# Interface Mutations in a Helical Minibinder Against an Actinospica Anti-Sigma Factor

The most conspicuous residue of the site was the target's L96, a hydrophobic side chain beside the acidic loop residues D94 and E95. The target was an anti-sigma factor from Actinospica, possibly a single domain of it. The binder was a 94-residue minibinder. No outcome or contact described here was measured; all were inferred from predicted structures.

Target sequence: MAELTVLADKDYLPLARISAMQVAALLQLPLPQVADLRLAVDEACTTFLVAAPGRSVEPAAVSGGRLYLCYDRYPDHLLVTVRGAAPAMWPAQDELGWEMLQAVAASVGTEVADGIGTLTFIEPLEP

Starting binder sequence: MKKKQEEIDKELEALLDIFASKVKNGASKKAIKNIIDIILEFAKKHFSVELYIKIKQAFLDADDYAILTGDKSGEEEFRKLVEEFDEIEREYKQ

Here is the predicted structure of the unmutated complex.
């Protein structure tokens, strides 16, 4: 139902968050779920941007690429897809952000192919 | 001991309500920074995933509100706040 591309840079996360809130508004989601979708998108995008602990490497400076977000509506859920260059430690499943994403979204999945990461999750839709 | 968790949740909610009120009422940057420091200290002391979700949501609300209302100084301040919170997220595991 919607797609956007942003630079893989922290400065562009607000655009991703605003897109999530607009999609949620179009779907008329309850306010708590609007907030959950926004947080999930923020955390999902952030997984592609994070440096290793201790700031030994700056991923945004190394990758230089883009993040691609896609929202697909299905009868009983919204599927969200985030794609971009996968950092070396991607996905870092032992971080708080990963646990927060899993707490506010469902069916979180990841795949890496040829250095490209794909992160998917769903938000349930009320019939 | 179960009541300790309830007290933690109530105290966090009160702190976040104060933060949200100060942001929406245009409180001084110093007043907002003071409540932020209290919230972050609270988060370090009483860690839980659920508690950090509530805090992150409040900080995102502030940043998004500043963006949507054209408050450029608030936008810069709350973006830095979210970035600092992202650092805490990465240091969660030792």

In the starting model, the binder's F47, V49, Y52, E89 and Y92 all met the target's L96. Along the binder's helix 3, I53, Q57 and L60 packed against the target's L39, while K56 paired with the target's acidic D42 and E43. Further along, D61, D63 and D64 faced the target's basic R17 and R38. Helix 4 and the C-terminal tail completed the interface. Each mutant was compared with the best design so far, called the parent sequence.

1. For the binder carrying D86→E/E89→D, the association with the target was predicted to be strongly disfavored relative to the parent sequence. Both positions lay on helix 4, close to like charges on the target. E86 lost steady contact. D89 made a side-chain hydrogen bond to the backbone of the target's L96, but no longer packed on its M100. The shorter acid at 89 probably reached less far, although the two mutations were not separated. The parent sequence was unchanged.

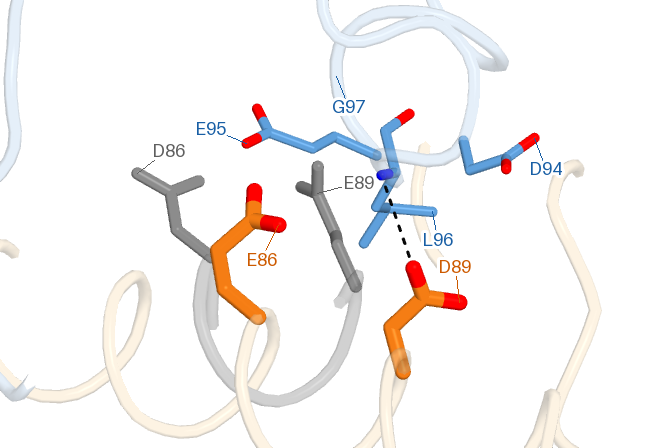
Close-up of E89→D and D86→E, with the old binder laid onto the new pose: old side chains gray, new ones orange, and the target's D94, E95, L96 and G97 blue. These views use one predicted model apiece and draw its polar contacts as dashes; the text counts only contacts that most of the models share.

2. With L60→G/Y92→I, the binder was predicted to hold the target much less firmly. In the parent sequence, L60 on helix 3 packed on the target's R17 and L39, and Y92 in the tail packed on its E95, L96 and E99. The mutant's pose was too uncertain for its contacts to be read. Glycine removed a hydrophobic side chain from the helix, a plausible source of harm, but the pair could not apportion the loss. The parent sequence was kept.

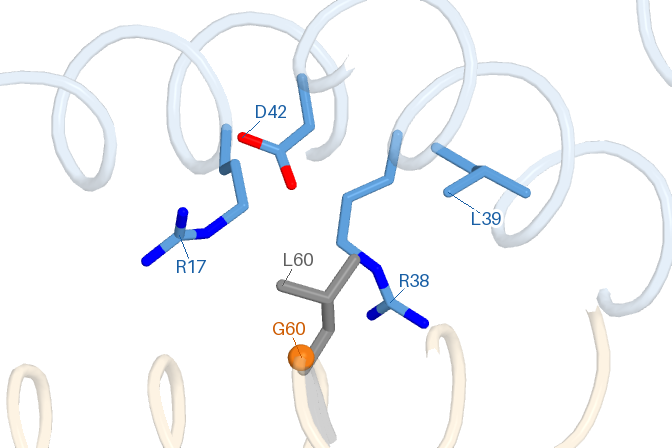
Close-up of L60→G, with the target's R17, R38, L39 and D42.

3. Were the binder to take on E87→P/E89→K, the predicted result would be a loss of binding. On helix 4, E87 had made no steady contact, and P87 only grazed the target's L96. K89 lost the backbone hydrogen bond to L96 and the packing on L96 and M100. The whole pose shifted; a new salt bridge from the binder's R90 to the target's E43 did not compensate. Proline tends to disturb helices, which may have contributed. Neither mutation was carried forward.

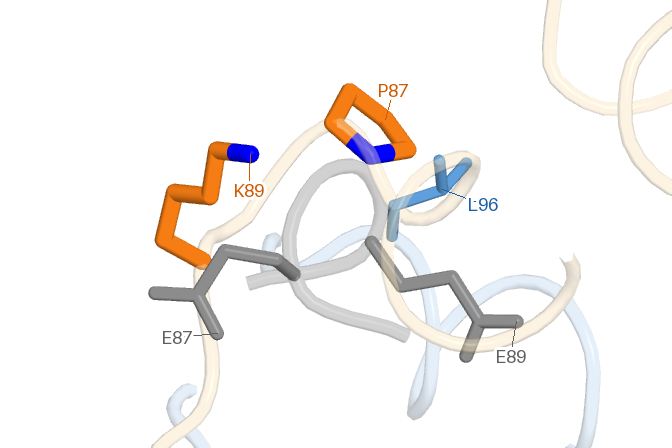
Close-up of E89→K and E87→P, with the old binder laid onto the new pose and the target's L96 drawn.

4. For the binder carrying Y92→F/K93→I, the association with the target was predicted to be on par with that of the parent sequence. In the tail, F92 packed on the target's D94 and E95 instead of E95, L96 and E99. K93 had packed on D94; I93 packed on L96 and E99 and formed a backbone hydrogen bond with D94. One set of hydrophobic contacts seems to have replaced another. The parent sequence stayed in place, without these mutations.

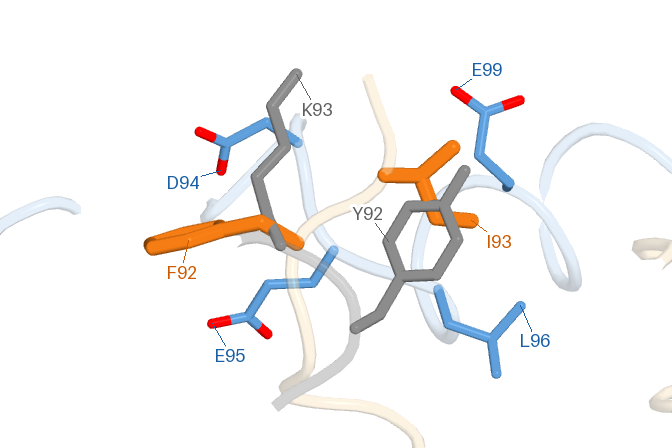
Close-up of Y92→F and K93→I, with the target's D94, E95, L96 and E99.

5. With E87→K/R90→E, the binder was predicted to hold the target less firmly. K87, like E87 before it, made no steady contact. R90 on helix 4 had packed on the target's V50 and E95, and E90 lost both contacts. The backbone hydrogen bond between the binder's E89 and the target's L96 also disappeared. A negative charge at 90 was probably unwelcome near the target's E95, though the pair left this unproven. The parent sequence remained.

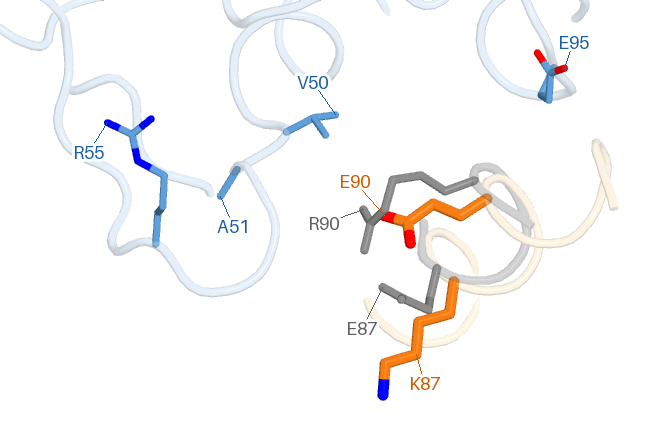
Close-up of R90→E and E87→K, with the target's V50, A51, R55 and E95.

6. Were the binder to take on Q57→R, the predicted result would be a loss of binding. On helix 3, Q57 had packed on the target's A35 and L39, with its side chain hydrogen-bonded to the backbone of A35 and further hydrogen bonds to R38. R57 kept the packing on A35 and gained a salt bridge with the target's D36, but lost the rest. The new charge pair apparently did not repay the lost polar network. Q57 was retained.

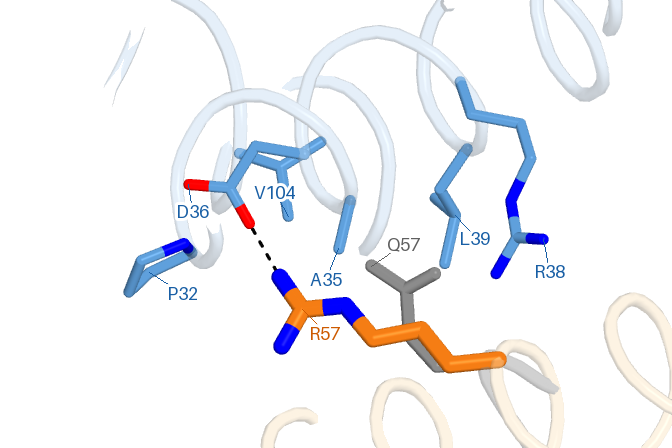
Close-up of Q57→R, with the target's P32, A35, D36, R38, L39 and V104.

7. For the binder carrying N25→A/Y92→I, the association with the target was predicted to be favored over the parent sequence. Position 25, on helix 1, made no steady contact before or after. I92 packed on the target's L96 and formed a backbone hydrogen bond with it, giving up E95 and E99. Next to it, K93 gained a salt bridge with the target's E95, and Q94 a backbone hydrogen bond with D94. The smaller aliphatic side chain may have let the tail settle closer, but the gain was not isolated. Both mutations entered the parent sequence.

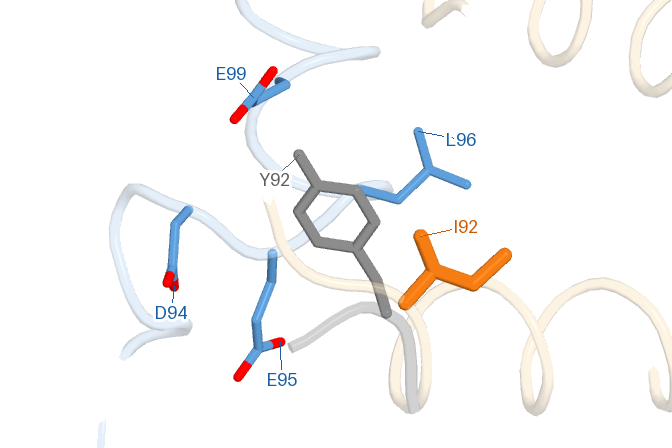
Close-up of Y92→I, with the target's D94, E95, L96 and E99.

8. With E91→K, the binder was predicted to hold the target about as firmly as the parent sequence did. This helix 4 residue made no steady contact as either glutamate or lysine, so even a reversal of charge had little to act on. The salt bridge between the binder's K93 and the target's E95 was lost, without a clear effect on the outcome. E91 was kept.

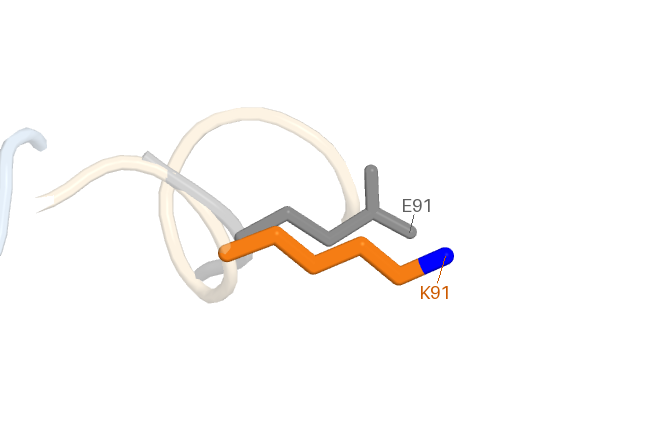
Close-up of E91→K, with no target residue close enough to be drawn.

9. Were the binder to take on E89→Y, the predicted result would be a large loss of binding. In this parent sequence, E89 packed on the target's G97 and M100, despite lying near the like-charged E43. Y89 instead packed on the target's E95, L96 and E99. Elsewhere on helix 4, the binder's E83 lost its packing and salt bridge with the target's K10. The bulky ring probably fitted poorly where glutamate had been. The mutation was dropped.

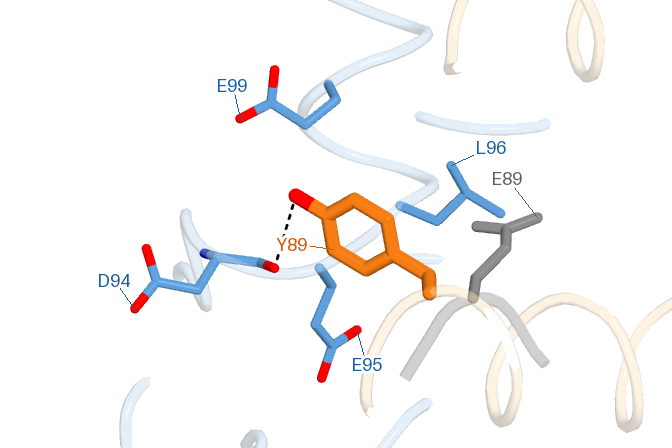
Close-up of E89→Y, with the old binder laid onto the new pose and the target's D94, E95, L96 and E99 drawn.

10. For the binder carrying Y52→I, the association with the target was predicted to be disfavored relative to the parent sequence. On helix 3, tyrosine and isoleucine both packed on the target's L96. Nearby, the binder's I53 lost the target's L39, and E83 lost its salt bridge with K10. Isoleucine lacks the broad aromatic face of tyrosine, which may explain part of the loss. Y52 was retained.

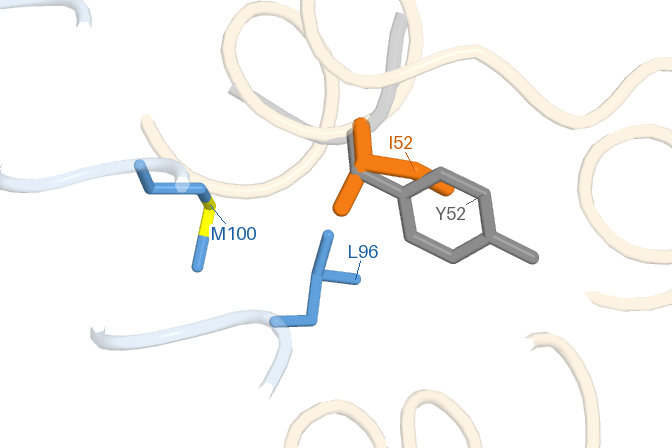
Close-up of Y52→I, with the target's L96 and M100.

11. With R79→S/R90→T, the binder was predicted to hold the target far less firmly. Both positions were on helix 4. R79 had lightly touched the target's D11, and S79 did not reach it. R90 had packed on the target's V50, whereas T90 made only slight contact with E95. In the tail, the binder's I92 lost its packing and backbone hydrogen bond with L96. Two long, positive side chains had become short, neutral ones, a likely but unseparated cause. The parent sequence was unchanged.

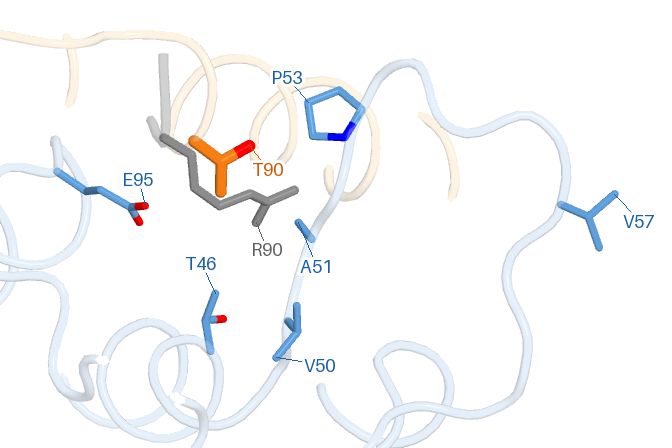
Close-up of R90→T, with the target's T46, V50, A51, P53, V57 and E95.

12. Were the binder to take on D63→E, the predicted result would be an improvement in binding. On helix 3, the aspartate and the glutamate both formed a salt bridge with the target's R17, so the direct contact did not explain the gain. Elsewhere, the binder's R90 packed on the target's E95 and K93 gained a salt bridge with D94, while E83 lost its salt bridge with K10. The longer acid may simply have suited this basic patch better. E63 joined A25 and I92 in the parent sequence.

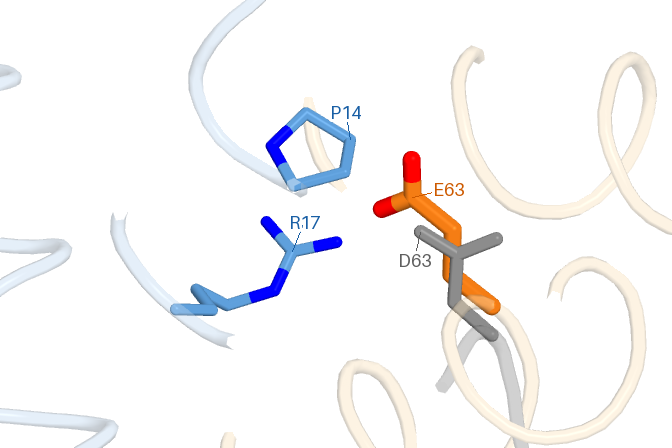
Close-up of D63→E, with the target's P14 and R17.

13. For the binder carrying K93→G, the association with the target was predicted to be disfavored relative to the parent sequence. K93 in the tail had formed salt bridges with the target's D94 and E95. G93 only brushed D94, E95 and L96, and the binder's I92 lost its backbone hydrogen bond with L96. Glycine offered neither the positive charge of lysine nor the hydrophobic packing seen earlier with I93. K93 was kept.

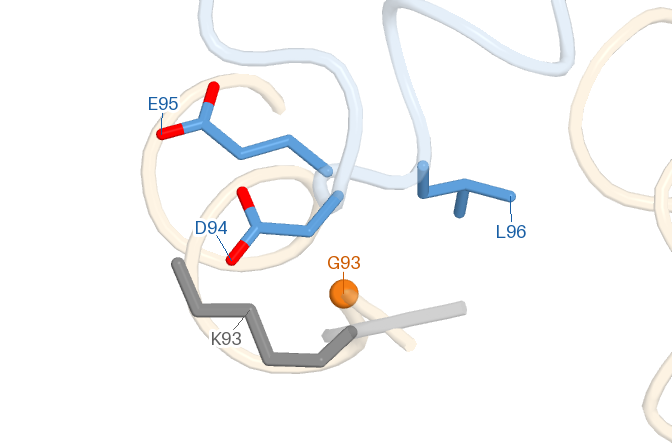
Close-up of K93→G, with the target's D94, E95 and L96.

14. With L60→V/R90→L, the binder was predicted to hold the target far less firmly. V60 on helix 3 packed on the target's R17 and R38 but lost L39, which the longer leucine had reached. L90 on helix 4 lost the packing on the target's E95. The binder's Q57 also lost its hydrogen bonds to A35 and R38. Shorter reach at 60 was a likely contributor, but the two mutations came together. Neither was adopted.

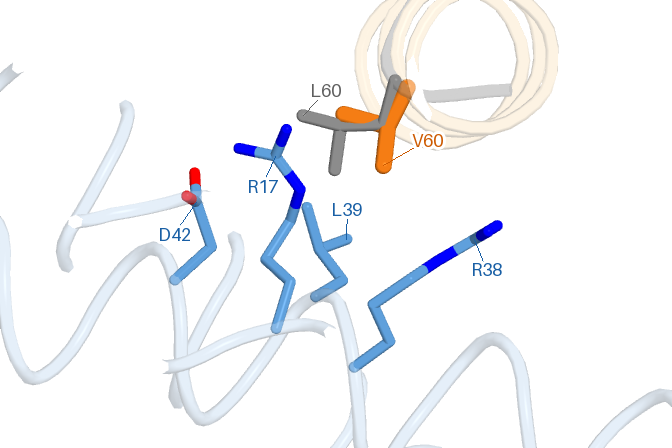
Close-up of L60→V, with the target's R17, R38, L39 and D42.

15. Were the binder to take on K56→E/R79→E, the predicted result would be a large loss of binding. K56 on helix 3 had packed on the target's L39 and M100 and formed salt bridges with D42 and E43. E56 kept the packing but placed a negative charge against those acids. On helix 4, R79 lost its salt bridge with the target's D11. Charge repulsion was the probable cause, with the shares of the two mutations unresolved. The parent sequence remained.

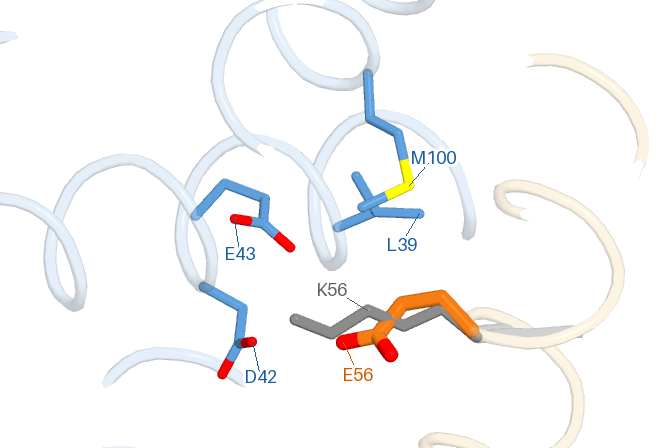
Close-up of K56→E, with the target's L39, D42, E43 and M100.

16. For the binder carrying Y52→I, now tested beside E63, the association with the target was predicted to be strongly disfavored relative to the parent sequence. I52 again packed on the target's L96. This time the binder's L60 lost the target's L39, and E89 lost its backbone hydrogen bond with L96, although E83 regained its salt bridge with K10. The loss of aromatic surface remained a reasonable inference. Y52 stayed.

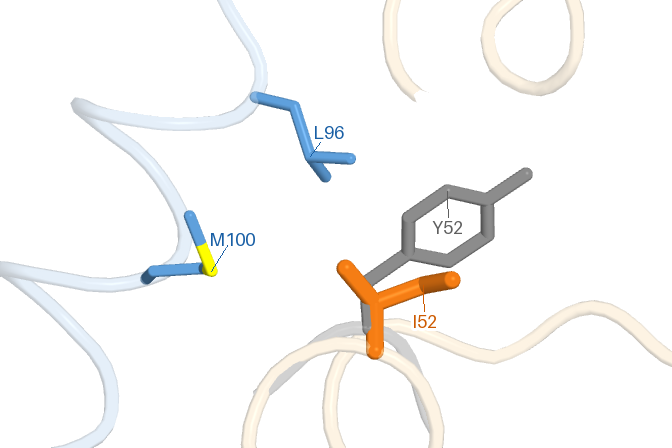
Close-up of Y52→I in the later parent sequence, with the target's L96 and M100.

17. With D61→A, the binder was predicted to hold the target less firmly. On helix 3, D61 had formed a salt bridge with the target's R38, which A61 barely reached. The binder's Q57 also lost its hydrogen bonds to A35 and R38. Removal of the negative charge probably weakened the hold on this arginine. D61 was retained.

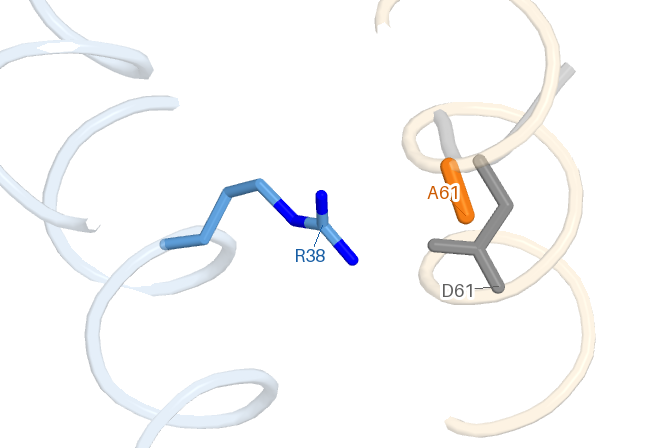
Close-up of D61→A, with the target's R38.

The best design overall was therefore the mutant carrying N25→A, Y92→I and D63→E, predicted to bind far better than the starting sequence.

Final binder sequence: MKKKQEEIDKELEALLDIFASKVKAGASKKAIKNIIDIILEFAKKHFSVELYIKIKQAFLDAEDYAILTGDKSGEEEFRKLVEEFDEIEREIKQ

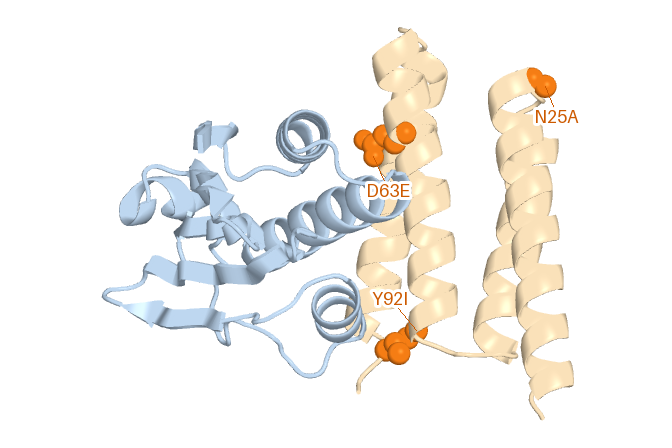
The whole final complex, with the target pale blue, the binder pale orange, and the side chains that differ from the start shown as orange spheres.

The predictions favored a binder that matched this target's alternation of greasy and charged surface. Along helix 3, an aromatic residue at 52 suited the target's L96, and isoleucine there was disfavored in both backgrounds. Leucine at 60 appeared valuable against R17 and L39, although glycine and valine were tried only alongside other mutations. Glutamine at 57 was preferred to arginine, consistent with its polar contacts to A35 and R38.

Charge was best kept complementary. Acids at 61 and 63 faced the target's basic R38 and R17, with glutamate preferred to aspartate at 63. Lysine at 56 faced D42 and E43, and arginine at 79 faced D11; the joint reversal of these two was strongly disfavored. Arginine at 90 also seemed worth keeping, but its replacements were never tested alone.

In the tail, isoleucine at 92 belonged to a favored pair, and its presence in the failed pair with L60→G shifts suspicion there toward the glycine. Position 93 wanted a side chain: lysine served well, isoleucine was tolerated in a pair, and glycine was disfavored. At 89, glutamate outlasted every replacement, though only tyrosine was tested alone. Position 91, facing no target residue, tolerated a change of charge. The things to avoid were acids against the target's acidic patches, lost hydrophobic reach on helix 3, and a bulky ring at 89.